The target is a divalent metal cation (Fe/Co/Zn/Cd) transporter from Canibacter, possibly just one domain of it.

Target sequence: MTSTSPAGAQPSDNELLQQLEAELLQITNIDRVVRVTLFHIDGETLVVGAKVSLPAELEMRQVSAALTVAERRINRLLPAAKHIFVTPDVYFDDTLTASTSTIVTLSYD

Starting nanobody, numbered sequentially along the chain: QVQLQESGGGLVQAGGSLRLSCAASGSISRSGLWTWYRQAPGKQREWVATMYTELLKRYASSVEGRFTLSRDNAKNTVYLQMNSLKPEDTAVYYCNLKDNSNDYWGQGTQVTVSS

A model of the two together, with the target as the first chain:
Amino acid sequence: MTSTSPAGAQPSDNELLQQLEAELLQITNIDRVVRVTLFHIDGETLVVGAKVSLPAELEMRQVSAALTVAERRINRLLPAAKHIFVTPDVYFDDTLTASTSTIVTLSYD
Amino acid sequence: QVQLQESGGGLVQAGGSLRLSCAASGSISRSGLWTWYRQAPGKQREWVATMYTELLKRYASSVEGRFTLSRDNAKNTVYLQMNSLKPEDTAVYYCNLKDNSNDYWGQGTQVTVSS
């Protein structure tokens, strides 16, 4: 049971997503947030996925450190998140694309 | 050791309102996930609402717009404000708290909505 529609149109949804993106942008070596997606699995489980851009010239240990900090920052802001996935990207061909962050609600109904 | 106690249930006519409370005794963390479920006789338990954070509250489609979650951190209490009640809202309402891999349940409070 999966939804890709943009369900996070409520004002509080935007505020939460903005807080998450702002927190991620404070991390050394993260230069852009491509998107943050929150999923409600089974109505009780919160899963967070984030895609962030880093400079292409970084070494793997620098990327790993940045992603680890990102995961910890997300967990501090969303303590109820059971699973957090942070995926790296490079900024080279990512033109002026607006963030596609959203909150996806899945329900048993 | 956390114990949950629901209260605020009762008999109300359709269209009326009730506020359920779920009070936690003991120390709870800020990471706790608060959920209300309900179960009518002869039916499966149904998810009603979950508070993930103050900014992220989610409701079953059958209650959205009518029920509202809130909390009072000083009292370690979560509230479910139930407005525009319908006979199909009749059920035992259970509070659940998931905290640090622990899963706590209250004993439930009966809500009966008469026509």
């Amino acid at each position: 049971m999966t939804s890709t529609s943009p369900a996070g149109a409520q004002p509080s949804d935007n505020e939460l997503l903005q807080q998450l993106e702002a927190e991620l942008l404070q991390i050394t070596n993260i230069d852009r947030v491509v998107r943050v997606t929150l999923f409600h699995i089974d109505g009780e489980t919160l899963v967070v996925g984030a895609k962030v851009s880093l400079p292409a010239e970084l070494e793997m240990r620098q990327v790993s450190a940045a992603l680890t900090v990102a995961e910890r920052r997300i967990n501090r802001l969303l303590p109820a998140a059971k699973h957090i996935f942070v995926t790296p990207d490079v900024y080279f061909d990512d033109t002026l694309t607006a963030s596609t962050s959203t909150i996806v609600t899945l329900s048993y109904d | 050791q956390v114990q949950l106690q629901e209260s605020g249930g009762g008999l109300v006519q359709a269209g009326g309102s009730l506020r359920l409370s779920c009070a936690a005794s003991g120390s709870i963390s800020r990471s706790g996930l608060w959920t209300w479920y309900r179960q009518a006789p002869g039916k499966q338990r149904e998810w009603v609402a979950t508070m993930y954070t103050e900014l992220l509250k989610r409701y079953a489609s059958s209650v959205e717009g009518r029920f509202t979650l809130s909390r009072d951190n000083a009292k370690n209490t979560v509230y479910l404000q139930m407005n525009s009640l319908k006979p199909e809202d009749t059920a035992v309402y259970y509070c659940n708290l998931k905290d640090n891999s622990n899963d706590y349940w209250g004993q439930g409070t009966q809500v009966t909505v008469s026509s």

Every structure and outcome here is a model's prediction, not an experimental result.

## Positions 52 and 56

We change the binder's CDR2: Y to R at position 52 and L to I at position 56. Y52 hydrogen-bonds to the target's H40 and G43 backbone, while L56 rests against its L16, L46 and I103. What happens to the predicted favourability of binding?

It drops sharply, and no reliable pose emerges. Losing the ring or branching the leucine differently could each spoil the fit.

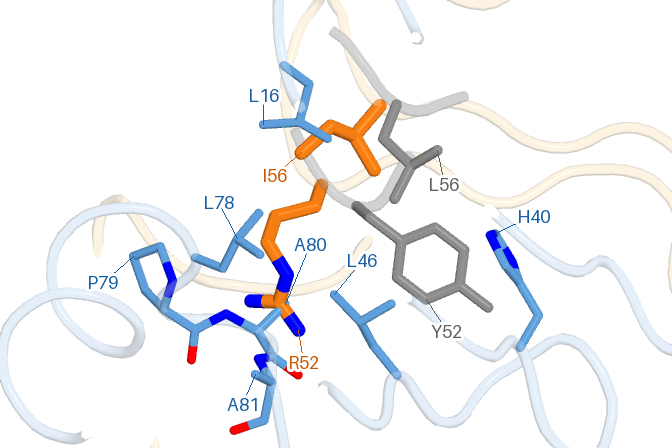
Y to R at 52 and L to I at 56, overlaid on the earlier pose near H40 and L46, with old side chains gray, new ones orange and target residues blue. The close-ups each come from a single predicted structure, whose polar contacts are dashed; the text follows the consensus of the predictions, so the two can differ.

## Position 35

Take T to I at position 35, a CDR1 site without steady target contact. Does predicted binding rise?

Yes, it rises, and this variant becomes the incumbent. I35 lies against the target's E44, while binder residues Y52 and L56 gain contact with its T45 and L38 respectively. The larger, nonpolar side chain probably fills a gap beside the glutamate.

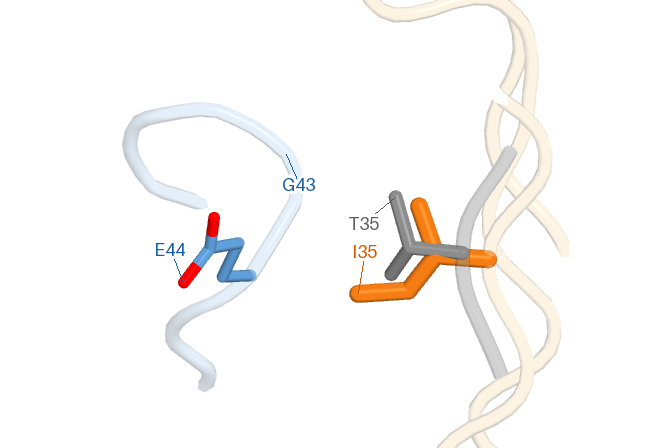
T to I at 35, beside the target's G43 and E44.

## Positions 33 and 56

Consider L to I at position 33 and L to D at position 56. L33 touches the target's E44, and L56 sits among its L16, L38, L46 and I103. Does the modelled complex tighten or loosen?

It loosens greatly, with no dependable pose. Aspartate is the likelier cause, since burying a charge among hydrocarbons is costly.

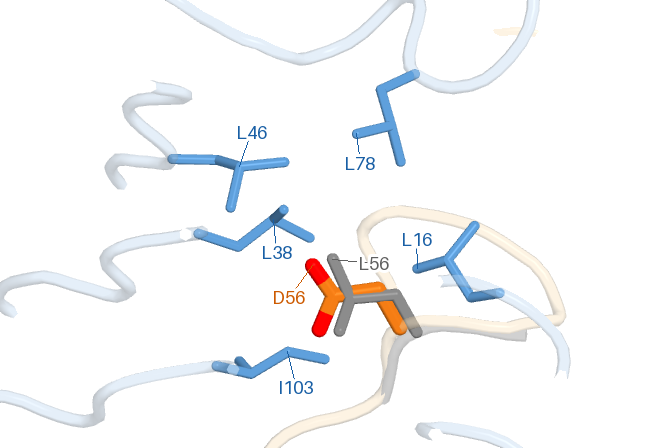
L to D at 56, overlaid on the earlier pose near the target's L16, L38 and L46.

## Positions 50 and 58

In CDR2 we try T to V at position 50 and R to K at position 58. T50 hydrogen-bonds to the target's G43 backbone. R58 forms a salt bridge with its D13, bonds to the G8 backbone and lies against H40 and I103. Is predicted binding diminished?

Yes, severely, and the pose is uncertain. Valine has no hydroxyl, and lysine lacks arginine's flat, many-donor tip; either loss could matter.

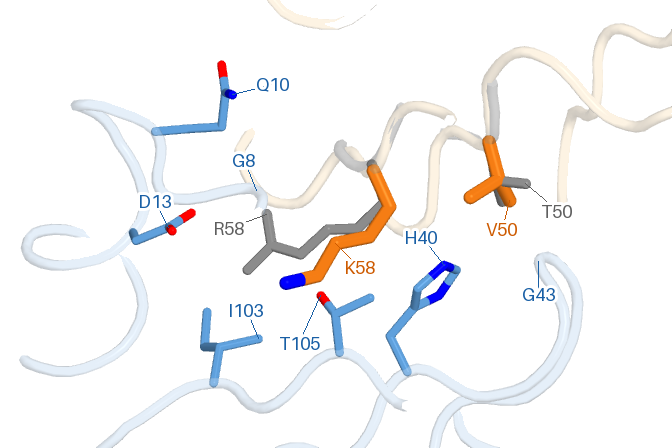
T to V at 50 and R to K at 58, overlaid on the earlier pose near the target's D13, H40 and G43.

## Positions 30 and 57

Now come R to P at position 30 and K to L at position 57. R30 has no steady partner in the incumbent, and K57 only grazes the target's Q10. Does the predicted association weaken or strengthen?

It strengthens, and both changes are kept. P30 meets the target's P79, while L57 remains peripheral. The binder's L33 gains contact with the target's A80, though Y52 loses its bond to H40. Proline may steady CDR1, but we cannot separate the two changes.

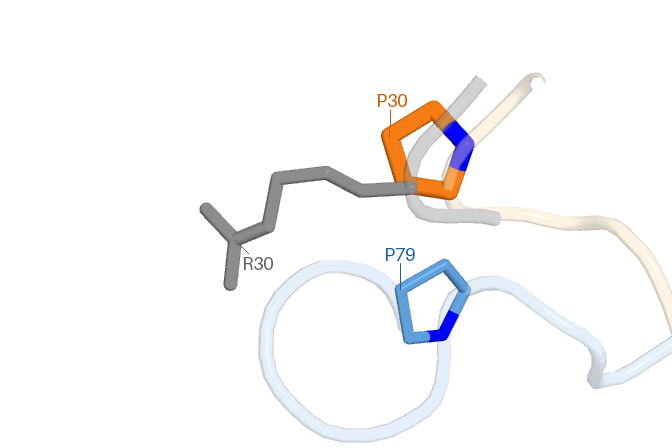
R to P at 30, beside the target's P79.

## Positions 33 and 54

Take L to F at position 33 and E to L at position 54. L33 now rests on the target's A80, and E54 just brushes its S12. How does the computed favourability of binding respond?

It goes up, giving a new incumbent. F33 spans the target's E44 and A80, L54 stays marginal, and the binder's Y52 regains its bond to H40. The ring may fill more space, or removing a negative charge near the target's D13 and E15 may help.

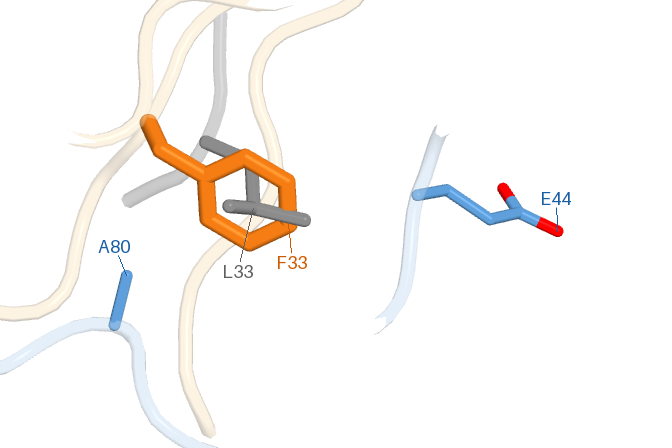
L to F at 33, with the target's E44 and A80.

## Positions 30 and 55

We try P to V at position 30 and L to N at position 55. P30 now only skims the target's P79. L55 lies against its S12, E15 and L16, with a backbone hydrogen bond to S12. Does predicted binding rise?

No, it falls steeply. V30 is equally marginal, and N55 retains only a faint touch on S12. Polar asparagine probably cannot replace leucine against this helix.

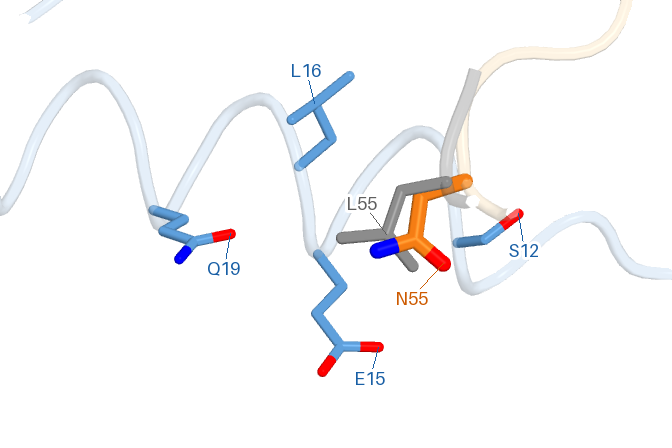
L to N at 55, near the target's S12, E15 and L16.

## Positions 52 and 53

Consider Y to F at position 52 and T to A at position 53. Y52 touches the target's H40, E44, T45 and L46, hydrogen-bonding to H40 and the T45 backbone. T53 grazes its L77 and L78. Does the modelled complex tighten or loosen?

It loosens markedly, leaving no trustworthy pose. Phenylalanine keeps the ring, so tyrosine's hydroxyl may matter, although T53 could also be shaping the loop.

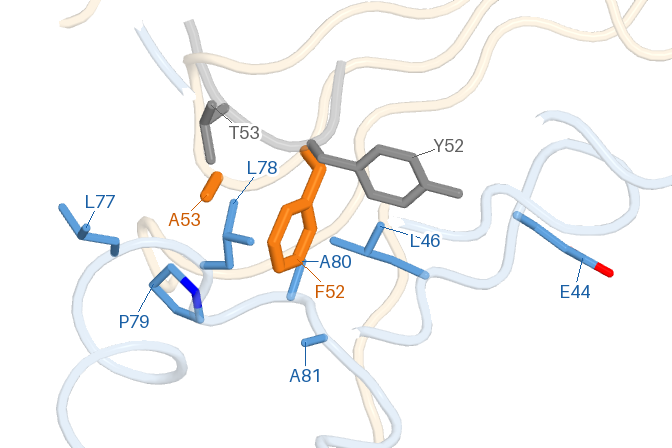
Y to F at 52 and T to A at 53, overlaid on the earlier pose near the target's E44, L46 and L78.

## Positions 31 and 50

Here we make S to W at position 31 and T to G at position 50. S31 brushes the target's P79 and A80, and T50 bonds to its G43 backbone. Is predicted binding diminished?

Yes, greatly, and the binder cannot be reliably placed. Tryptophan may crowd the target's loop, while glycine removes the hydroxyl at 50 and adds flexibility.

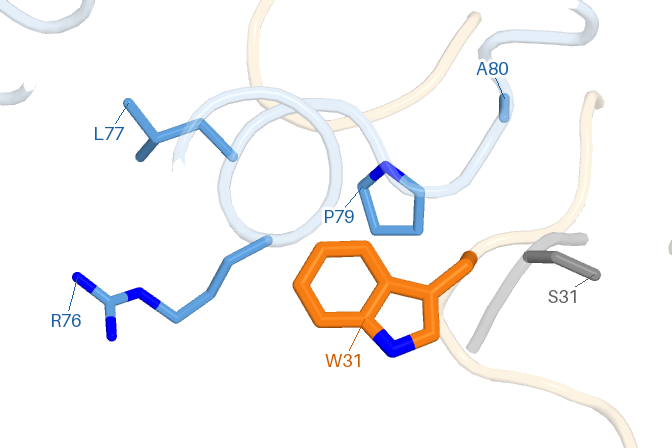
S to W at 31, overlaid on the earlier pose near the target's P79 and A80.

## Positions 31 and 56

Take S to P at position 31, beside the target's P79, and L to D at position 56, within its hydrophobic patch. Does the predicted association weaken or strengthen?

It weakens drastically, with no settled pose. Aspartate at 56 has now fared badly with two different partners, which points toward the buried charge.

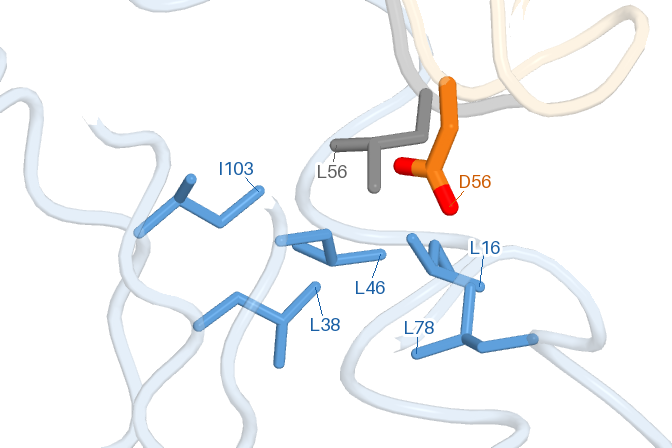
L to D at 56, overlaid on the earlier pose near the target's L38, L46 and I103.

## Positions 33 and 35

We try F to R at position 33 and I to R at position 35. Both old residues touch the target's E44, and F33 also reaches its A80. What happens to the predicted favourability of binding?

It goes far down. R35 does form a salt bridge with E44, but R33 hardly makes contact, and the binder's T50 and Y52 lose their bonds to the target backbone. With the binder's K98 already paired to E44, extra charge probably cannot repay the lost packing.

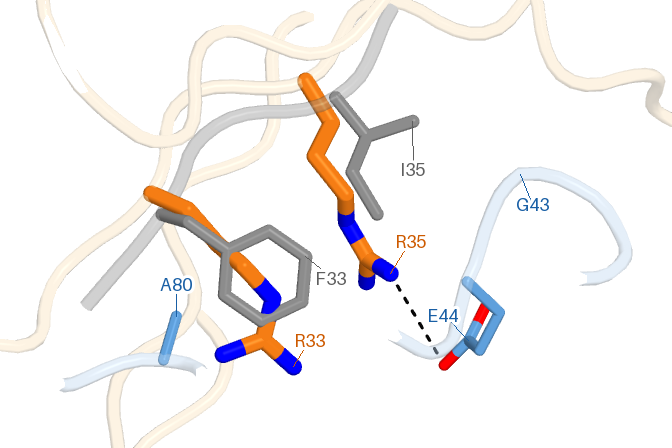
F to R at 33 and I to R at 35, near the target's E44 and A80.

## Positions 31 and 59

Consider S to R at position 31 and Y to R at position 59. S31 skims the target's P79 and A80, and Y59 rests on its Q10. Does predicted binding rise?

No, it falls, though less steeply. R31 hydrogen-bonds to the target's N75 and P79 backbone, while R59 nearly loses Q10. Losing tyrosine's contact may outweigh the new bonds, but the contacts alone do not settle it.

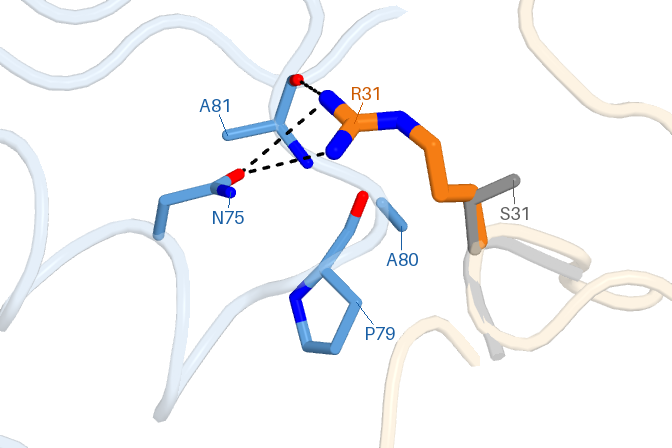
S to R at 31, near the target's N75 and P79.

## Positions 31 and 56 again

Now come S to I at position 31, by the target's P79, and L to N at position 56, among its leucines. Does the modelled complex tighten or loosen?

It loosens greatly, without a credible pose. Asparagine is uncharged, so polarity alone may be unwelcome at 56, though isoleucine could contribute.

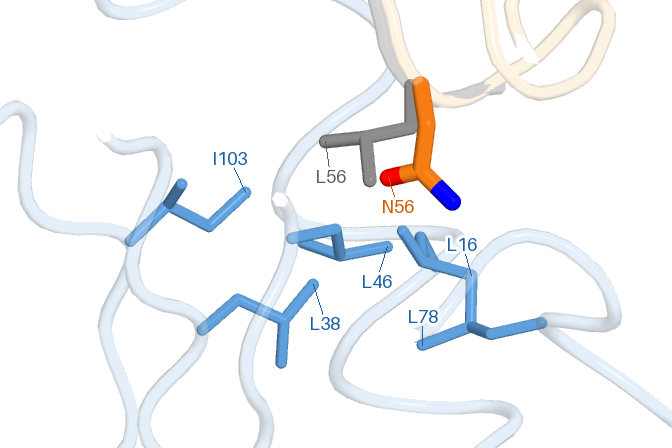
L to N at 56, overlaid on the earlier pose near the target's L16, L38 and L46.

## Positions 52 and 53 again

Take Y to T at position 52, against the target's H40 and L46, and T to S at position 53, near its L77 and L78. Is predicted binding diminished?

Yes, heavily, and the pose is unresolved. Threonine offers a hydroxyl but probably lacks tyrosine's reach and packing surface.

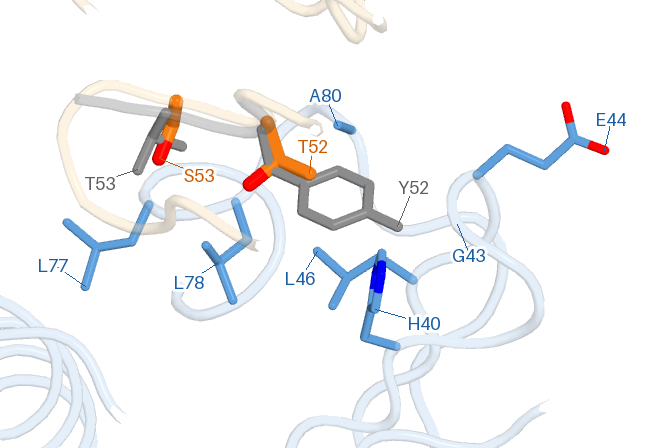
Y to T at 52 and T to S at 53, overlaid on the earlier pose near the target's H40, L46 and L78.

## Positions 53 and 58

We try T to E at position 53, which skims the target's L77 and L78, and R to V at position 58, which pairs with its D13. Does the predicted association weaken or strengthen?

It weakens sharply, with no reliable placement. Valine cannot form the salt bridge, and glutamate may sit poorly beside leucines.

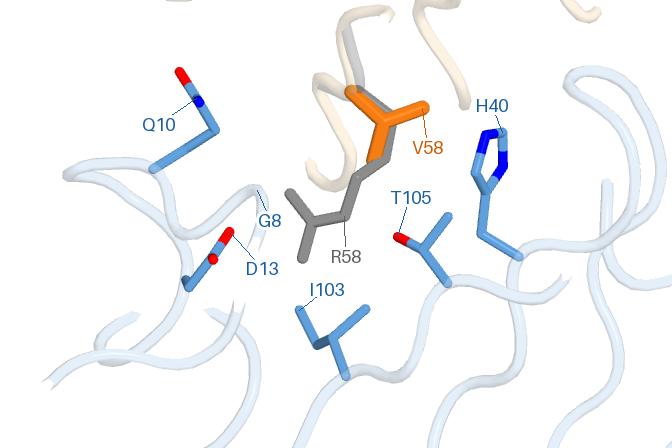
R to V at 58, overlaid on the earlier pose near the target's G8, D13 and H40.

## Positions 50 and 58 again

Consider T to Q at position 50, which bonds to the target's G43, and R to L at position 58, which bonds to its G8 and D13. How does the computed favourability of binding respond?

It plunges, and no convincing pose remains. Glutamine may be too long for threonine's spot, and leucine cannot supply arginine's polar bonds.

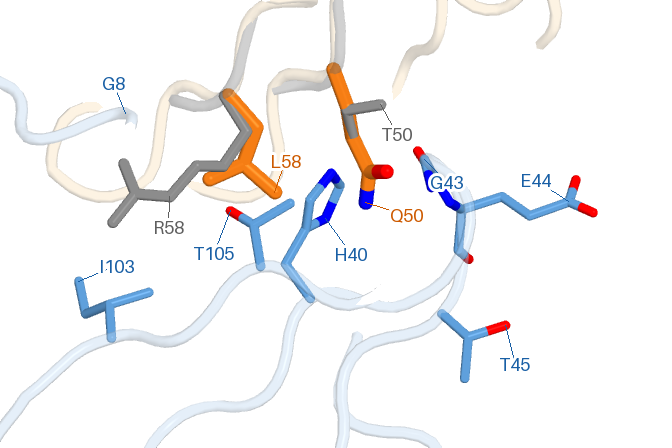
T to Q at 50 and R to L at 58, overlaid on the earlier pose near the target's G8, H40 and G43.

## What does this target want?

The best design carries P30, F33, I35, L54 and L57. It is predicted to bind far better than the start, with a confidently modelled interface.

Final sequence: QVQLQESGGGLVQAGGSLRLSCAASGSISPSGFWIWYRQAPGKQREWVATMYTLLLLRYASSVEGRFTLSRDNAKNTVYLQMNSLKPEDTAVYYCNLKDNSNDYWGQGTQVTVSS

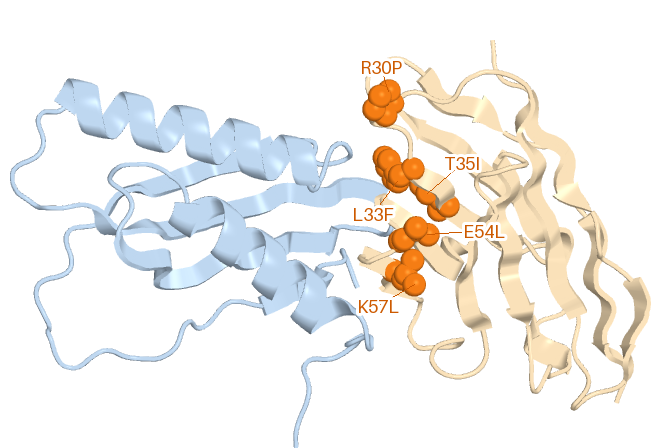
The final complex, target pale blue and binder pale orange, with changed side chains as orange spheres.

The predictions favor keeping the binder's CDR2 core: T50 for the target's G43 backbone, Y52 for H40 and T45, L55 for the helix around L16, L56 for the hydrophobic patch, R58 for D13 and G8, and Y59 for Q10. Around the target's E44, they favor nonpolar packing from the binder's F33 and I35, a hydrogen bond from Y37 and a salt bridge from K98, with W47 covering the nearby H40 and G43.

They disfavor polar side chains at 55 and 56, arginines together at 33 and 35, and even conservative replacements at 50, 52, 56 and 58. Every predicted loss involved paired changes, so these individual preferences remain inferences.